Target, a bacterial (S)-2-haloacid dehalogenase: MYKAVLFDAYGTLLDVDAAAAKLAATDKFPELKTVWPELAALWRSRQLNYTWLRSLSHSYAPFWQLTCDSLDYALEALQLENQEMRDALLDLYRELDAYQDARPALDAVHAAGLPAAVLSNGNQEMIERAFAAAGLTDRLDSLLSVEDVGVFKPDPRVYQLGCARYDAQPEQILFVSSNGWDAAAAGLFGFTTIWANRAGMPVERLPRSPDFVAAGLEFVAAHLSAANS

Starting nanobody, numbered sequentially along its chain: QVQLVESGGGLVQAGGSLRLSCAASGYTDGIKYMGWFRQAPGKEREGVAAMRLNSDITLYADSVKGRFTISRDKGKNTVYLQMDSLKPEDTATYYCAANSEGLTWRSFDHWGQGTQVTVSS

Here is the predicted structure of the unmutated complex.
Amino acid sequence: MYKAVLFDAYGTLLDVDAAAAKLAATDKFPELKTVWPELAALWRSRQLNYTWLRSLSHSYAPFWQLTCDSLDYALEALQLENQEMRDALLDLYRELDAYQDARPALDAVHAAGLPAAVLSNGNQEMIERAFAAAGLTDRLDSLLSVEDVGVFKPDPRVYQLGCARYDAQPEQILFVSSNGWDAAAAGLFGFTTIWANRAGMPVERLPRSPDFVAAGLEFVAAHLSAANS
Amino acid sequence: QVQLVESGGGLVQAGGSLRLSCAASGYTDGIKYMGWFRQAPGKEREGVAAMRLNSDITLYADSVKGRFTISRDKGKNTVYLQMDSLKPEDTATYYCAANSEGLTWRSFDHWGQGTQVTVSS
């Protein structure tokens, strides 16, 4: 029934907190030891906010620029301004770890005879580097970037990239995201959605609920096995 | 229609080096990524090295990291694979490949005819 399974990248396959957590685990910057969770949260919040605002204001810039700008904001807000720390965090962010459940989920997609693709806010070069470093490139059939449409999620032109790539109607796409707002937008567009609710947060109060809610990506295999039967 | 032509294969002693070339011709406007795959007899074809043509972004199989280097000529539709410290396990038919979709092993959809590399012990 499905023609493809599309995955969000940052927060779904790639651990967005890994850069701050790894740097804080070194002895290089003692000031990060207790504050790194606040840094990671503010950094991510500003990063996502800027994607929405730049789409609405018609002032698109590549996601890497937003990643840098949001880090600069977060460091200033927490009084952690330090060029060496900034550069180290960005270097680590270029090459984030994959979550442990990412590879098994992608394997399950291929075992079901389906292509696995990424649909990401990340610009093309950024996600190419990230997935090469994460060791997932032998498990991904396509890397679809919002860069091709010049707006960020949740603009429906982004989700249309998946339909265009696989010559699919929206209901023929299974979409997997850890971001509740992304799952909601994909569902409103017409995708069948799995929200990988890693943080155990409530369902978003948006016009469309996810079709499936799971703790992580392990549910992808279970879902595809049931659909085949 | 894009056409990919490999050259530079041959017989070499273990520890030796070879350099493969791949020239792309025909309709190349959509080609953004080029790379190298290999297939030994009785085995599945596997990715070796790949790159994005308009940048320095590269991808390598773990088995060749540090020994093989992919590169290209600026201004030409030609990519190279420099293979150093060759091992008998590197013996295979090597295929040039291209795609427009991404730097992943599964995205390559245009293929050359292949060139044989044989590494004797």

All structures here are computed rather than measured, so every effect on binding is a prediction.

## Step 1: Y33T and L59F

Problem: What happens when the binder takes Y33T in CDR1 and L59F in CDR2?

Solution: The predicted loss is large, and the starting design remains the baseline. Binder Tyr33 originally lies against the target's Glu128 and hydrogen bonds to it, while Leu59 rests on the target's Ala132 and Thr137. The variant cannot be placed reliably, so its contacts are unknown, and this step cannot separate the two mutations.

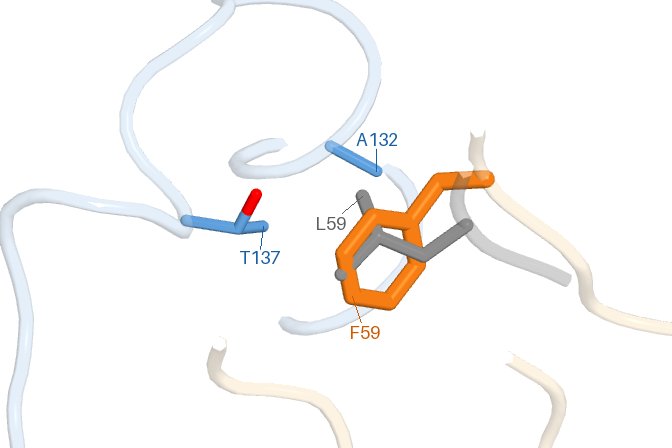
L59F beside target Ala132 and Thr137, with the old side chain gray, the new one orange and target residues blue. Here and below, any dashes link polar atoms that lie close in one sampled model; the text counts only contacts that most of the models share.

## Step 2: L59F

Problem: How does L59F fare alone?

Solution: The modelled interaction gets much weaker, with no dependable binding pose. This mutation is therefore harmful even with binder Tyr33 intact. A rigid phenyl ring may need more room than leucine occupies beside target Ala132 and Thr137.

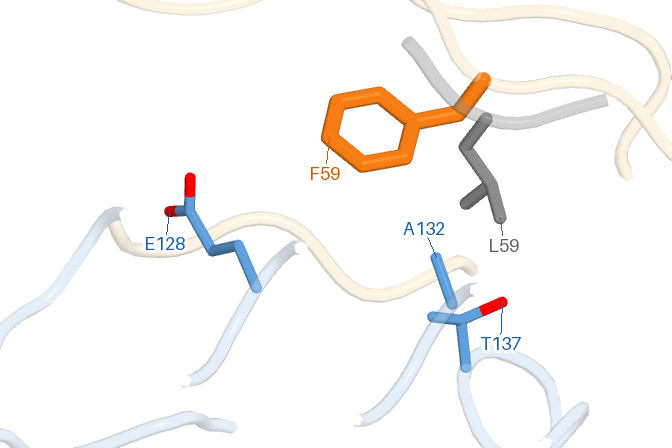
L59F with target Glu128, Ala132 and Thr137.

## Step 3: I57N and L59W

Problem: What comes of pairing I57N with L59W in CDR2?

Solution: The modelled interface deteriorates sharply. In the baseline, binder Ile57 leans on the target's helical Glu125. Asparagine offers less nonpolar surface there, and tryptophan adds still more bulk at binder position 59. Either could contribute, and there is no trustworthy pose to decide between them.

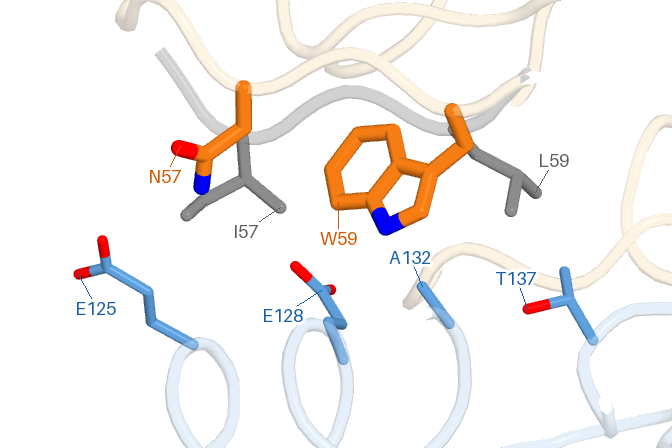
I57N and L59W near target Glu125, Glu128, Ala132 and Thr137.

## Step 4: Y33W

Problem: What does exchanging one aromatic residue for another, Y33W, do in CDR1?

Solution: It brings a large predicted loss and leaves the binder's placement uncertain. Tryptophan has a wider ring system and holds its hydrogen bond donor elsewhere, so it probably cannot reproduce tyrosine's fit against target Glu128.

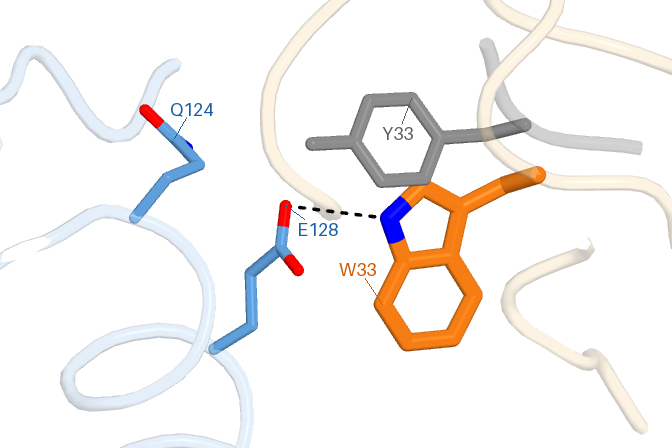
Y33W beside target Gln124 and Glu128.

## Step 5: W105S

Problem: How does the binder respond to W105S in CDR3?

Solution: The modelled interaction becomes far weaker. Binder Trp105 covers the target's loop residues Thr137 and Asp138 and forms a backbone-to-backbone hydrogen bond with Thr137. Serine could in principle keep that bond, yet no reliable pose emerges, suggesting that the large ring helps hold the loops together.

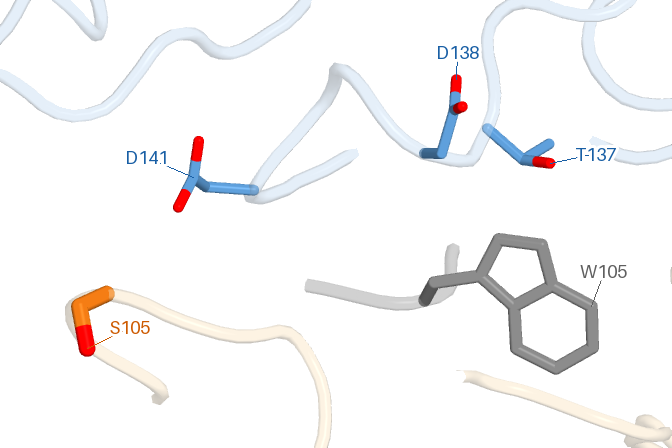
W105S, overlaid on the baseline pose, with target Thr137, Asp138 and Asp141.

## Step 6: L59Y

Problem: What is the effect of L59Y, which puts a hydroxyl-bearing ring in CDR2?

Solution: A large predicted loss follows, without a convincing pose. Tyrosine could offer target Thr137 a hydrogen bond that leucine cannot, but it fares like phenylalanine. This supports the inference that space beside Ala132 and Thr137 is limited.

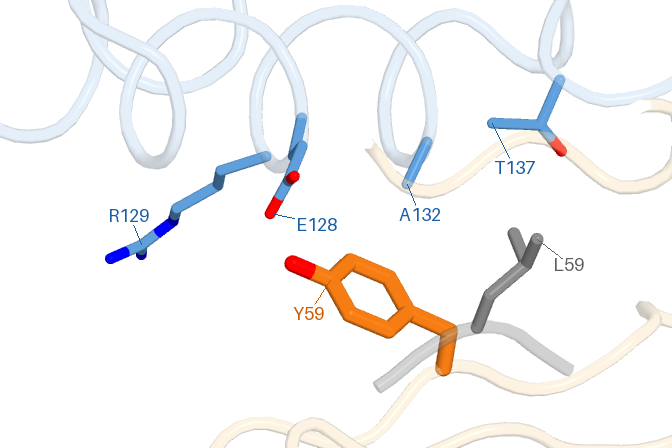
L59Y near target Glu128, Arg129, Ala132 and Thr137.

## Step 7: L103P

Problem: What happens when L103P places proline in CDR3?

Solution: The modelled interface deteriorates greatly. Binder Leu103 normally sits against target Glu128, whereas the variant has no well-defined position. Proline shortens the side chain's reach, removes the backbone NH and restricts the loop's shape, any of which might matter.

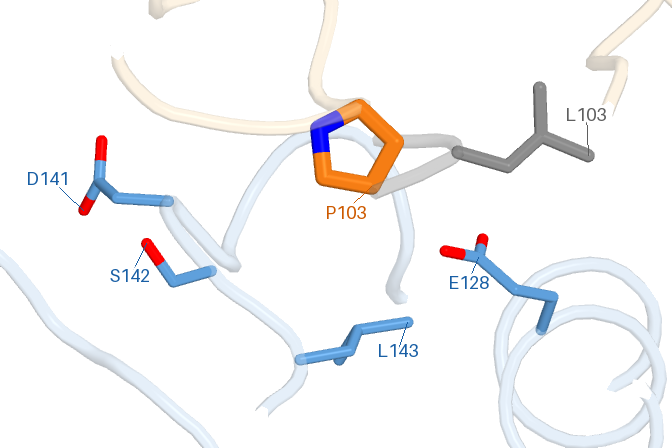
L103P with target Glu128, Asp141, Ser142 and Leu143.

## Step 8: S107Y

Problem: How does S107Y, further along CDR3, affect the design?

Solution: The predicted loss is large. Binder Ser107 only grazes target Leu140 and Asp141, and the variant cannot be positioned with confidence, so the contacts do not explain the result. Tyrosine may crowd the interface or reshape the loop.

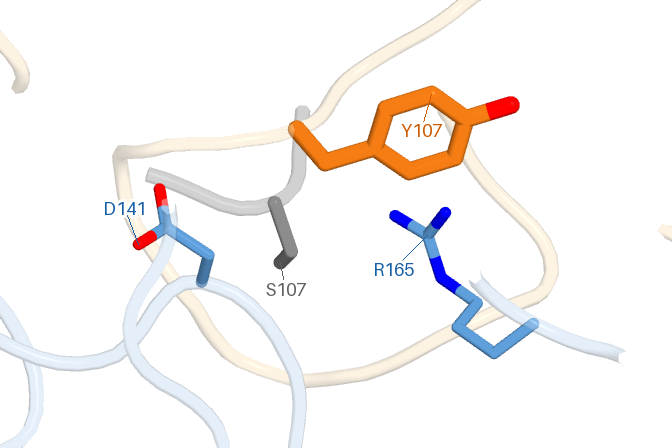
S107Y near target Asp141 and Arg165.

## Step 9: Y33L and T104V

Problem: What results from combining Y33L in CDR1 with T104V in CDR3?

Solution: The modelled interaction weakens greatly, leaving no credible pose. Binder Thr104 nestles among target Thr137, Leu140 and Leu143 and hydrogen bonds to the Leu140 backbone. Valine has a similar shape but no hydroxyl, and a leucine side chain at binder position 33 cannot hydrogen bond to target Glu128. Losing either polar group could be responsible.

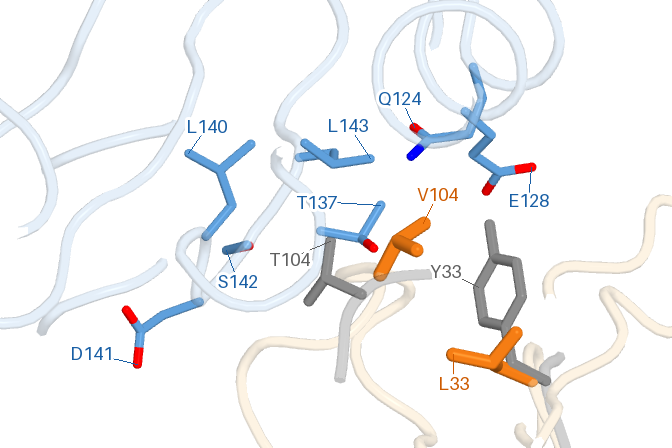
Y33L and T104V, overlaid on the baseline pose, with target Gln124, Glu128, Thr137 and Leu140 through Leu143.

## Step 10: L103F

Problem: What does the larger side chain of L103F do in CDR3?

Solution: The modelled interface deteriorates, though less than with proline. Binder Phe103 keeps leucine's contact with target Glu128, adds a backbone hydrogen bond to it and reaches target Thr137. However, binder Leu59 loses its contacts with Ala132 and Thr137, which apparently costs more than the additions are worth. The starting design is still the baseline.

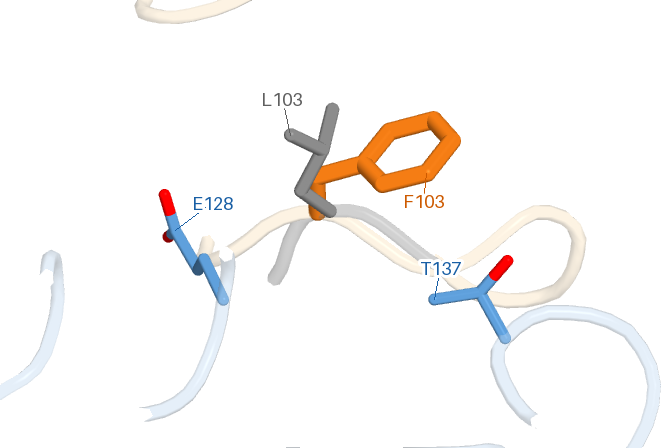
L103F beside target Glu128 and Thr137.

## Step 11: E101D

Problem: What does the shorter side chain of E101D do in CDR3?

Solution: The modelled interaction gets stronger, and E101D enters the baseline. Like glutamate, binder Asp101 touches target Arg165 and forms a salt bridge with it. It also meets target Ser142 and makes a backbone-to-backbone hydrogen bond with Leu143. Removing one methylene plausibly lets CDR3 approach this strand while preserving the charge pair.

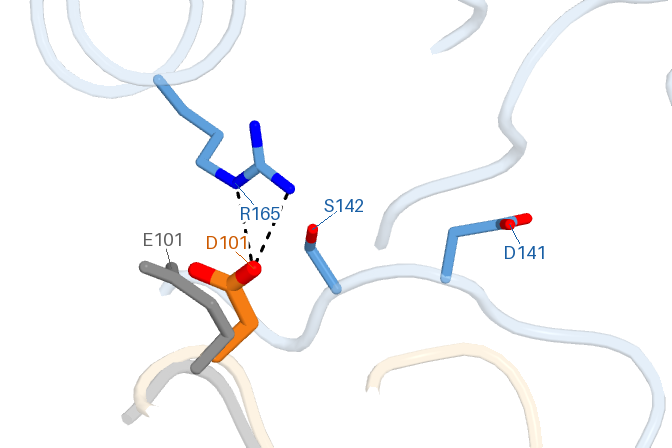
E101D with target Asp141, Ser142 and Arg165.

## Step 12: L59Q

Problem: With Asp101 in the binder, how does L59Q fare in CDR2?

Solution: It produces a large predicted loss and is dropped. No reliable pose shows what replaces leucine's contacts with target Ala132 and Thr137. Glutamine has no ring, but it is longer than leucine, and its amide may be hard to accommodate in a confined spot.

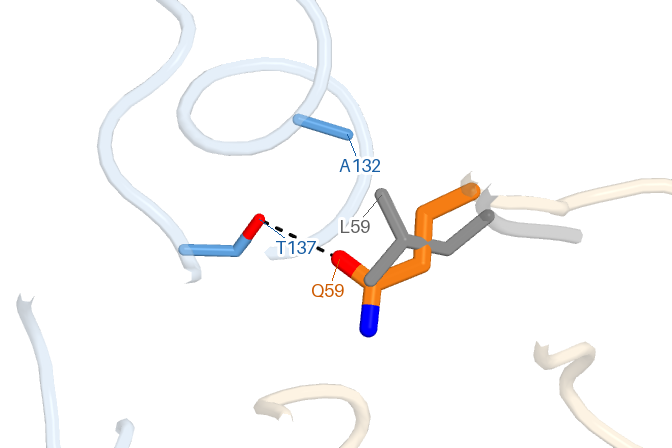
L59Q beside target Ala132 and Thr137.

## Step 13: T104A

Problem: What is the effect of T104A in CDR3?

Solution: The modelled interface deteriorates severely, and the baseline stands. Alanine lacks both the hydroxyl that can bond to the target's Leu140 backbone and some of the bulk that meets Thr137, Leu140 and Leu143. With the pose uncertain, it is unclear which matters more.

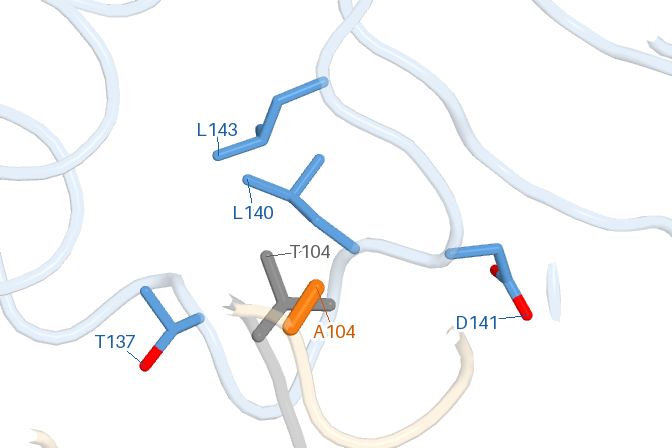
T104A among target Thr137, Leu140, Asp141 and Leu143.

## Step 14: Y33H and L59S

Problem: What happens when Y33H in CDR1 accompanies L59S in CDR2?

Solution: The pair gives a predicted gain, and both join E101D in the baseline. Binder His33 retains tyrosine's contact and hydrogen bond with target Glu128. Binder Ser59 gives up target Ala132 but still touches Thr137 and now hydrogen bonds to it, consistent with a small polar group fitting where longer ones do not.

Elsewhere, binder Asp56 gains a salt bridge to target Arg129, and the backbone of binder Leu103 bonds to Glu128. In exchange, binder Asp101 loses its backbone bond to Leu143 and its packing against Arg165, though the salt bridge survives, and binder Thr104 parts from Thr137. Neither mutation is tested alone, so the credit belongs to the pair.

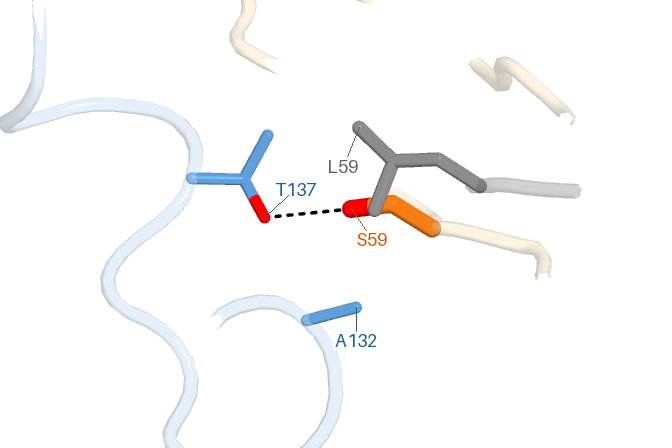
L59S beside target Ala132 and Thr137.

## Step 15: G102S

Problem: What does adding a side chain through G102S do in CDR3?

Solution: The modelled interface improves, and the mutation is kept. Binder Gly102 only brushes target Gln124 and Glu128. Ser102 instead lies against target Ser142 and Leu143, hydrogen bonding to the former and to the backbone of the latter. Binder Asp101 also gains a hydrogen bond to Ser142, while binder Ser59 loses its packing against Thr137 but keeps its hydrogen bond. The small hydroxyl side chain seems well matched to the strand's exposed polar groups.

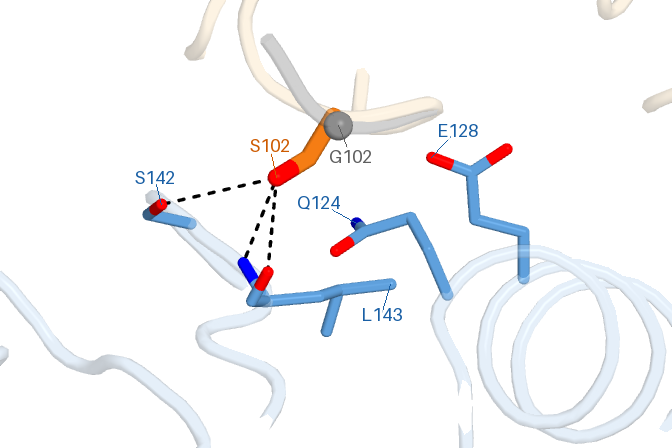
G102S with target Gln124, Glu128, Ser142 and Leu143.

## The resulting design

The best design carries Y33H, L59S, E101D and G102S, for a large predicted gain over the start and a confidently modelled interface.

Final sequence: QVQLVESGGGLVQAGGSLRLSCAASGYTDGIKHMGWFRQAPGKEREGVAAMRLNSDITSYADSVKGRFTISRDKGKNTVYLQMDSLKPEDTATYYCAANSDSLTWRSFDHWGQGTQVTVSS

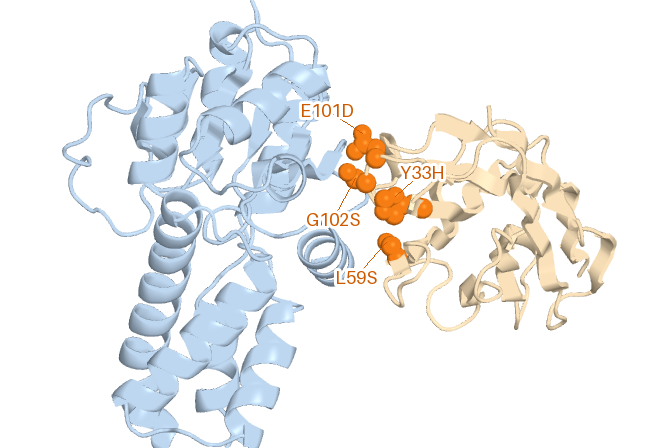
The whole final complex, with the target pale blue, the binder pale orange and the side chains from Y33H, L59S, E101D and G102S as orange spheres.

## What this target wants

The predictions favor a CDR3 that follows the target's loop and strand from Thr137 to Leu143. Short polar side chains suit the strand: binder Asp101 pairs with nearby target Arg165, and Ser102 bonds to Ser142 and Leu143. Along the target loop, binder Thr104 supplies a hydroxyl and a compact branch, and Trp105 a broad ring. Binder Arg106, never varied, lies against target Leu140 and Asp141 and hydrogen bonds to His110.

On the helical side, target Glu128 is met by a hydrogen-bonding single ring at binder position 33, the positive charge of Arg52, and Leu103. Binder Asp56 pairs with target Arg129, and Ile57 rests on Glu125 and Arg129. Binder position 59 does best as serine, at least alongside His33, with leucine also accommodated.

The predictions disfavor aromatic residues or glutamine at binder position 59, tryptophan at 33, proline or phenylalanine at 103, tyrosine at 107, and cutting back Thr104 or Trp105. Overall, they favor compact side chains that add hydrogen bonds while leaving these anchors in place.